# Mutating a minibinder against an Aliivibrio fischeri deaminase

The starting design was an 82-residue minibinder that laid its strands against the uncharacterized deaminase in the luxG 3' region of Aliivibrio fischeri. All structures and binding outcomes here were predicted computationally, not measured in an experiment.

Target sequence: MISKWAKRFFQMAELVGSWSKDPSTQVGAVITKHNRIVSVGFNGYPHGVSDSADTDEREIKYLKTLHAEENAILFAKRDLEGCDIWVTHFPCPNCAAKIIQTGISKVYCPEQTEDFLSRWGEKIQVSQDMFSQAGVEVTWLPLDILK

Starting binder: NMQIETETYKIDVVEDPYYGPIFIEIPDKNDDLLLLVMYPDGKAKVYKWDDEEETFLLLNKKQVEEYRPVLVKYFPDIYKKV

Binder Glu5 and Asp12 formed salt bridges with target Arg36. Binder Phe23 lay against target Met12, Trp19, Ile37 and Val40, while the binder loop at 17–19 reached target His47 and Phe75. Binder Trp49 and several acidic residues met a target helix bearing Lys4, Lys7, Arg8 and Gln11.

## 1. Tyr19Asn, Tyr67His

Binder Tyr19 touched target His47 and hydrogen-bonded to the Gly48 backbone; binder Tyr67 had no stable contact. In silico, the pair left affinity about the same. Asn19 only grazed target Tyr45 and His47, suggesting that the tyrosine's contacts were dispensable.

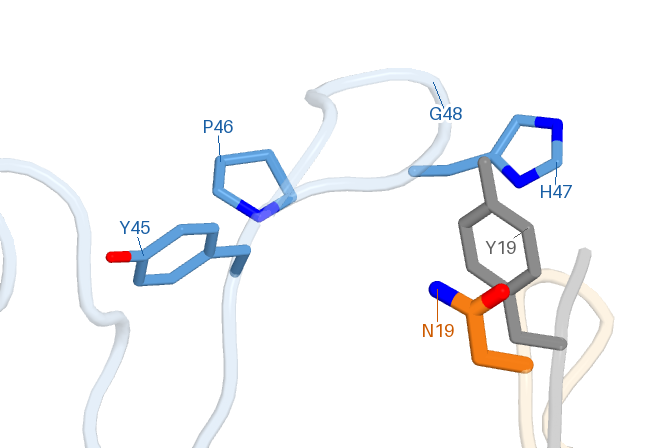
Tyr19Asn near target Tyr45, Pro46, His47 and Gly48, with the old side chain gray, the new orange and target residues blue. Dashes in these pictures mark polar contacts in a single prediction; the discussion ignores those that don't recur across predictions.

## 2. Pro17Glu, Tyr19Arg, Pro21Val, Trp49Phe

Binder Pro17, Tyr19 and Pro21 touched target Phe75, His47 and Trp19 respectively, and Trp49 covered the target's basic helix. These mutations hurt predicted binding badly. Glu17 paired with target Lys21 and Arg19 hydrogen-bonded to target His47, but Phe49 lost both target lysines and the binder shifted. This variant alone could not apportion the loss.

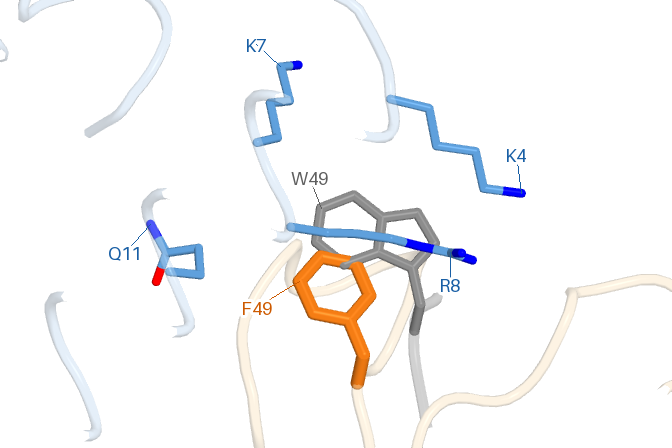
Trp49Phe beside target Lys4, Lys7, Arg8 and Gln11.

## 3. Trp49Phe

Binder Trp49 spanned target Lys4, Lys7, Arg8 and Gln11. Computed binding for Trp49Phe alone was weaker. The smaller ring lost target Lys4 and the binder moved, so the broad indole probably helped hold it on those long side chains.

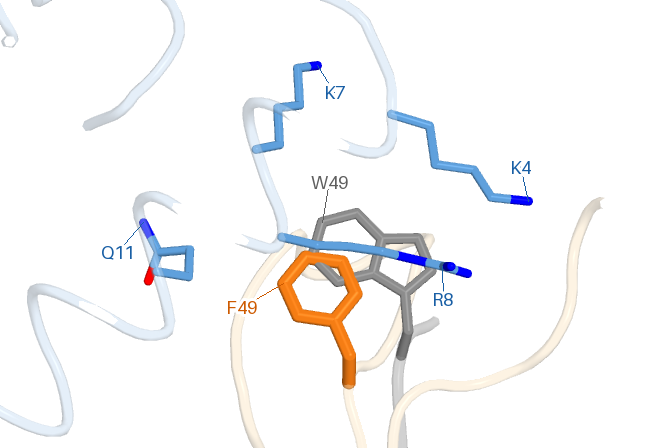
Trp49Phe with target Lys4, Lys7, Arg8 and Gln11.

## 4. Asp12Leu, Val14Leu, Glu25Arg, Tyr47Leu

Binder Asp12 paired with target Arg36, Val14 and Glu25 touched target Ile37, and Tyr47 grazed target Leu15. In silico, affinity fell sharply. The binder could not be placed reliably, leaving removal of the Asp12 salt bridge as just one possible cause.

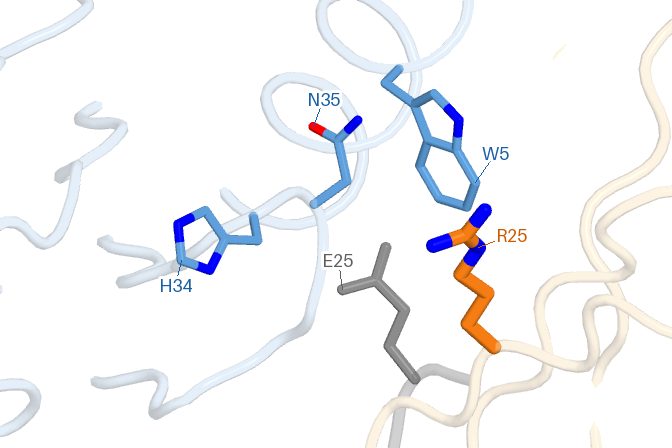
Glu25Arg near target Trp5, His34 and Asn35, with the old binder overlaid on the new pose.

## 5. Tyr19His, Trp49Asp

Binder Tyr19 met target His47 and Gly48, and Trp49 lay on the basic helix. The pair greatly hurt predicted binding, and no dependable pose emerged. Although aspartate complements that helix in charge, it probably could not replace the indole's surface.

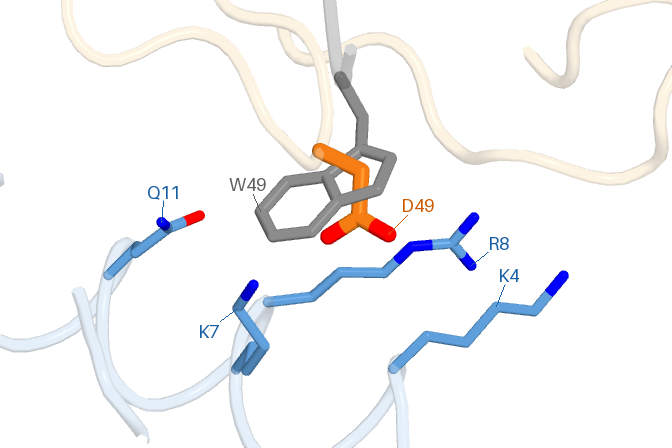
Trp49Asp beside target Lys4, Lys7, Arg8 and Gln11.

## 6. Pro17Glu

Binder Pro17 rested on target Phe75. Computed binding for Pro17Glu was essentially unaltered. The glutamate merely brushed target Lys77, suggesting that proline was not essential here.

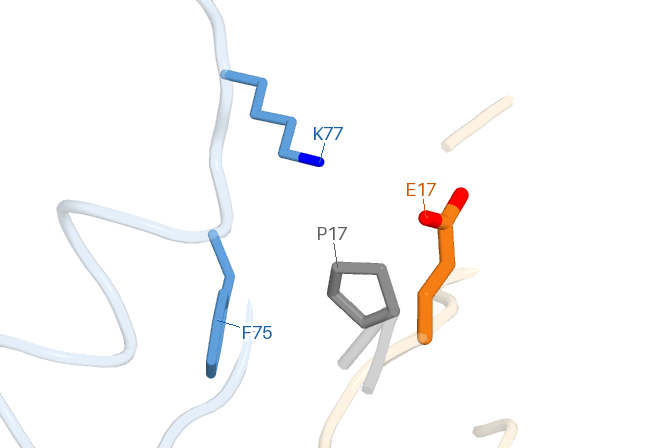
Pro17Glu near target Phe75 and Lys77.

## 7. Tyr19Arg, Glu25Lys

Binder Tyr19 contacted target His47 and Gly48, while Glu25 touched target Ile37 and hydrogen-bonded to its backbone. In silico, the pair raised affinity, and this became the working design.

Arg19 now lay against target Trp19, and Lys25 against target Trp5. Binder Ile11 and Asp12 gained hydrogen bonds to target Arg36 and the Ile37 backbone, respectively. Long, positive side chains suit aromatic faces, which may explain the gain, though neither mutation was tested alone.

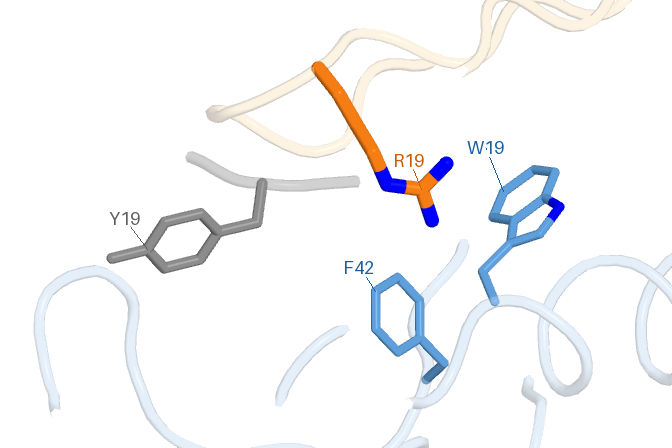
Tyr19Arg near target Trp19 and Phe42, with the old binder overlaid on the new pose.

## 8. Gln3Glu, Tyr18Leu, Asp31Glu, Leu33Tyr

Binder Gln3 touched target Arg36, and Tyr18 target His47. Asp31 formed salt bridges with target Lys4 and Arg8, and Leu33 sat among target Trp5, Arg8 and Met12. The set hurt predicted binding severely. Glu3 gained a salt bridge to target Arg36 as binder Glu5 lost its own, and Glu31 kept neither of the aspartate's bridges. The longer acid or bulkier Tyr33 may have fitted the helix poorly.

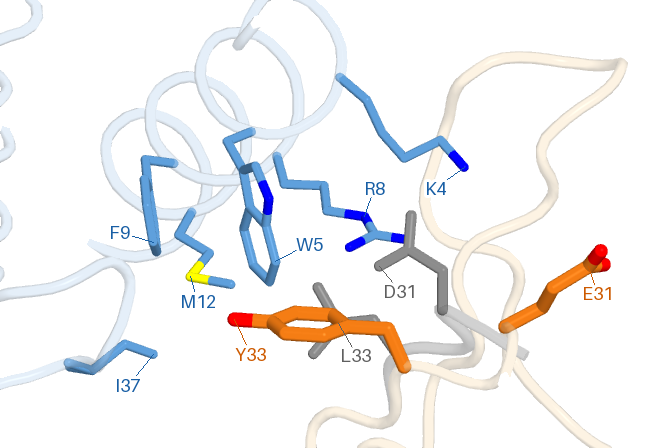
Leu33Tyr and Asp31Glu among target Lys4, Trp5, Arg8, Phe9, Met12 and Ile37.

## 9. Tyr47Trp, Thr55Lys

Binder Tyr47 had no lasting contact, and Thr55 hydrogen-bonded to target Gln11. Computed binding stayed about level. Trp47 reached target Leu15 while Lys55 lost the hydrogen bond, so the effects may have cancelled.

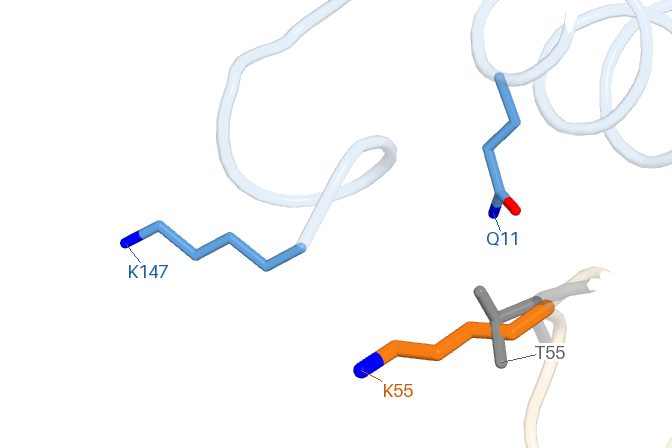
Thr55Lys near target Gln11 and Lys147.

## 10. Lys10Asp

Binder Lys10 lay along target Arg36. In silico, Lys10Asp lowered affinity steeply. Aspartate hardly reached the arginine, the binder shifted, and binder Glu5 lost its salt bridge. Another acid near binder Glu5 and Asp12 may have disrupted their arrangement.

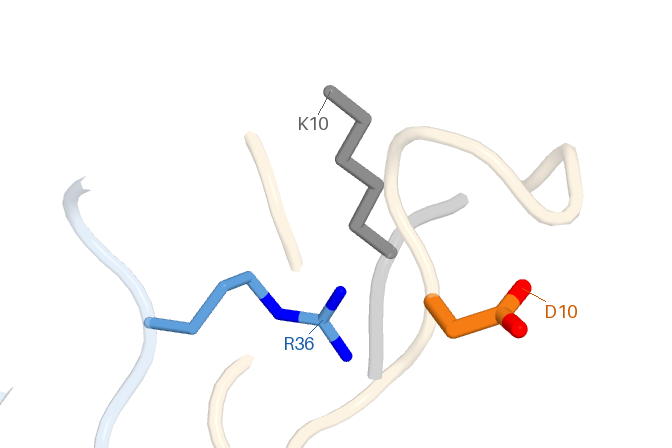
Lys10Asp beside target Arg36.

## 11. Pro40Ala, Thr55Lys

Binder Pro40 made no consistent contact, and Thr55 hydrogen-bonded to target Gln11. The pair did not appreciably change predicted binding. Ala40 stayed off the interface, and Lys55 touched target Gln11 without the bond. New contacts from binder Tyr18 to target Phe42, Tyr45 and Pro46 perhaps compensated.

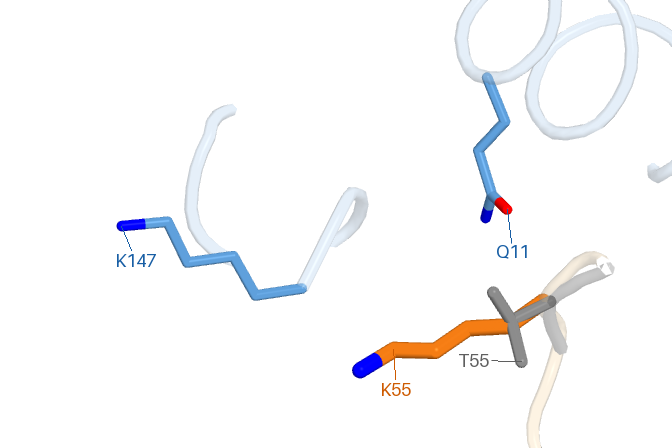
Thr55Lys with target Gln11 and Lys147.

## 12. Asn1Trp, Lys10Ala, Pro17Trp, Arg19Ile

Binder Asn1 hydrogen-bonded to the target backbone at Val38 and Phe75. Binder Lys10, Pro17 and Arg19 touched target Arg36, Phe75 and Trp19 respectively. Computed binding was far weaker. Without a trustworthy pose, contacts could not explain the loss.

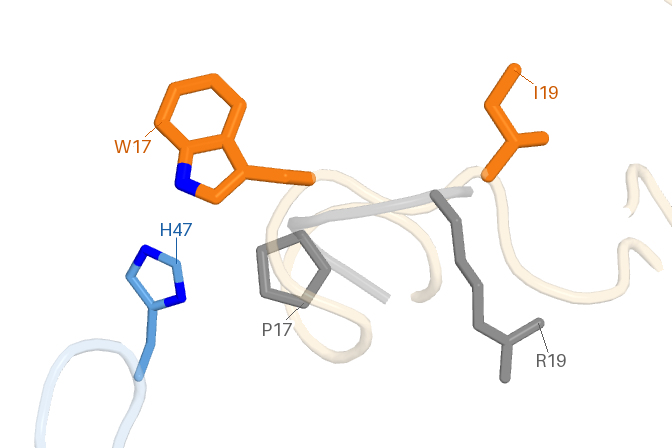
Arg19Ile and Pro17Trp near target His47, with the old binder overlaid on the new pose.

## 13. Thr55Lys

Binder Thr55, hydrogen-bonded to target Gln11, was now mutated alone. In silico, affinity probably fell. Lys55 only skimmed the glutamine, consistent with a cost for the lost bond that accompanying mutations could mask.

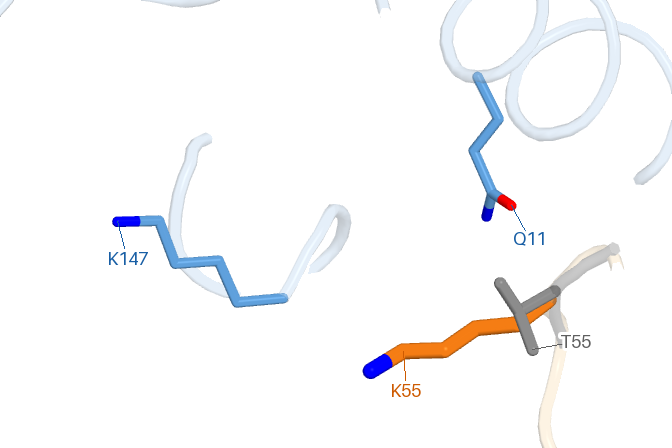
Thr55Lys beside target Gln11 and Lys147.

## 14. Pro21Ile, Leu33Val, Thr55Lys, Tyr67His

Binder Pro21 touched target Trp19, and Leu33 target Trp5, Arg8 and Met12. Thr55 bonded to target Gln11, while Tyr67 had no regular partner. Together the mutations helped predicted binding, and all four entered the working design.

Ile21 reached both target Trp19 and Phe42, Val33 kept target Trp5, Lys55 touched target Gln11, and His67 remained uninvolved. Binder Tyr39 gained a hydrogen bond to target Trp19. Better hydrophobic fit at 21 or 33 seemed the likeliest reason, though neither was isolated.

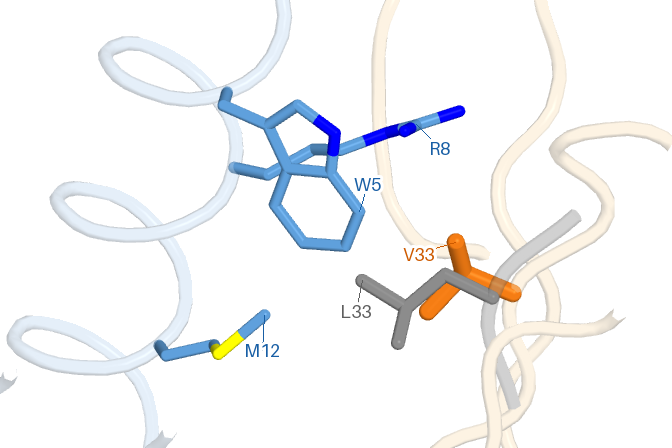
Leu33Val among target Trp5, Arg8 and Met12.

## 15. Glu5Trp, Arg19Tyr

Binder Glu5 paired with target Arg36, and Arg19 by now touched target Phe42 and bonded to its backbone. Computed binding was weaker. Binder Trp5 scarcely met target Arg36, whereas Tyr19 kept target Phe42 and bonded to the target Tyr45 backbone. The missing salt bridge was a plausible cause.

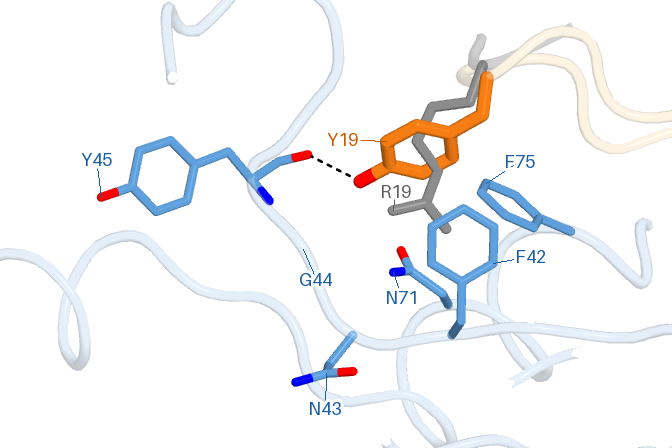
Arg19Tyr near target Phe42, Asn43, Gly44, Tyr45, Asn71 and Phe75.

## 16. Thr8Asp, Lys10Leu, Trp49Phe, Glu54Asp

Binder Thr8 lacked a stable contact, and Lys10 grazed target Arg36. Trp49 covered target Lys4, Arg8 and Gln11, and Glu54 paired with target Lys7. In silico, the set lowered affinity. Asp54 preserved the glutamate's contacts and Leu10 rested on target Arg36, but Phe49 retained only target Arg8. As in variant 3, the smaller ring probably contributed, perhaps alongside the loss of binder Glu5's salt bridge.

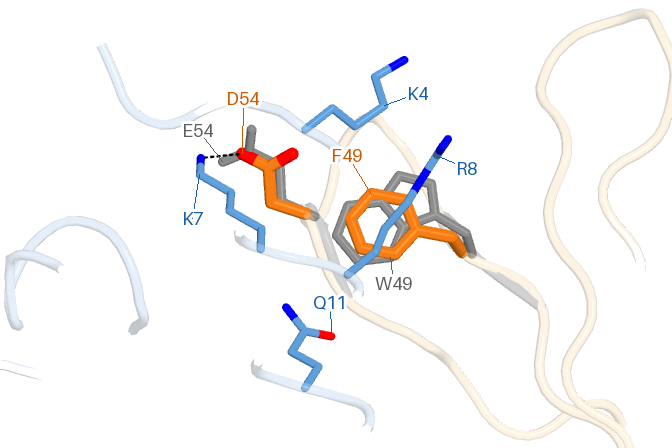
Trp49Phe and Glu54Asp beside target Lys4, Lys7, Arg8 and Gln11.

## 17. Pro27Glu

Binder Pro27, in the third strand, touched target Trp5. Pro27Glu helped predicted binding and was kept. Glu27 touched the same tryptophan, so local contacts did not explain the gain. Elsewhere, the binder Ile4 backbone bonded to target Arg36, and Arg19 to the target Tyr45 backbone. Removing a proline may have let the sheet settle better.

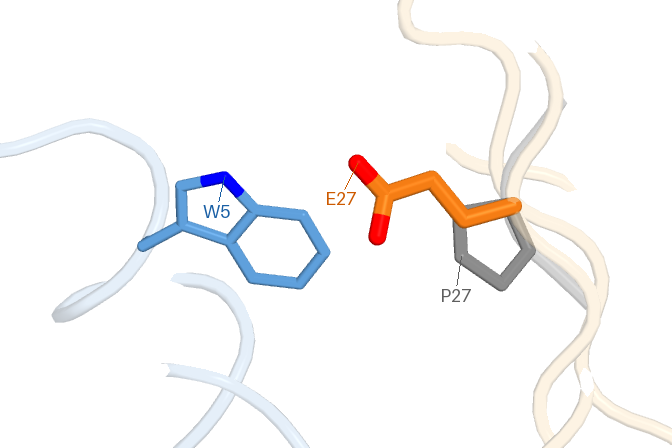
Pro27Glu beside target Trp5.

## The final design

Variant 17 was the best overall, with far better predicted binding than the start. It carried Tyr19Arg, Pro21Ile, Glu25Lys, Pro27Glu, Leu33Val, Thr55Lys and Tyr67His.

Final binder: NMQIETETYKIDVVEDPYRGIIFIKIEDKNDDVLLLVMYPDGKAKVYKWDDEEEKFLLLNKKQVEEHRPVLVKYFPDIYKKV

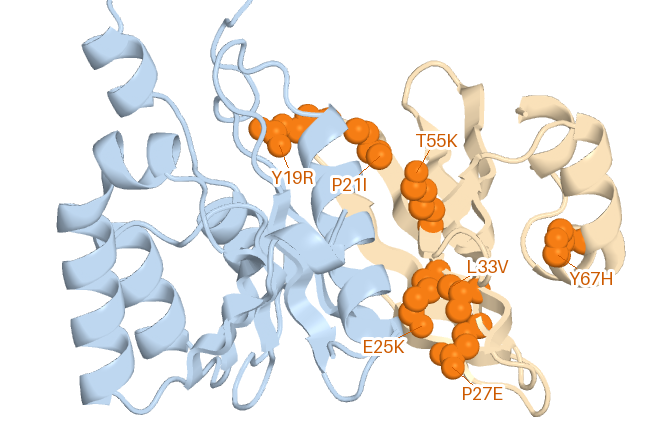
The final complex, with the target pale blue, the binder pale orange and mutated side chains as orange spheres.

## What this target wants

Along the target's basic helix, the predictions favored tryptophan at binder position 49, flanked by Asp31, Asp51 and Glu54. Around target Arg36, they favored binder Glu5 and Asp12, supported by backbone hydrogen bonds from binder Ile4 and Ile11.

Across the target's hydrophobic surface, including Trp5, Met12, Trp19, Ile37 and Phe42, they favored nonpolar binder residues at 14, 21, 23, 33, 35 and 37, with long positive side chains at 19 and 25. Those preferences rested on grouped mutations or retained contacts, whereas glutamate over proline at 27 was isolated.

The predictions argued against shrinking binder Trp49 or placing aspartate at 10 and, less directly, against removing the acids at 5 and 12. Opposite charge alone was a poor guide: they favored side chains that also had the reach and surface to fit.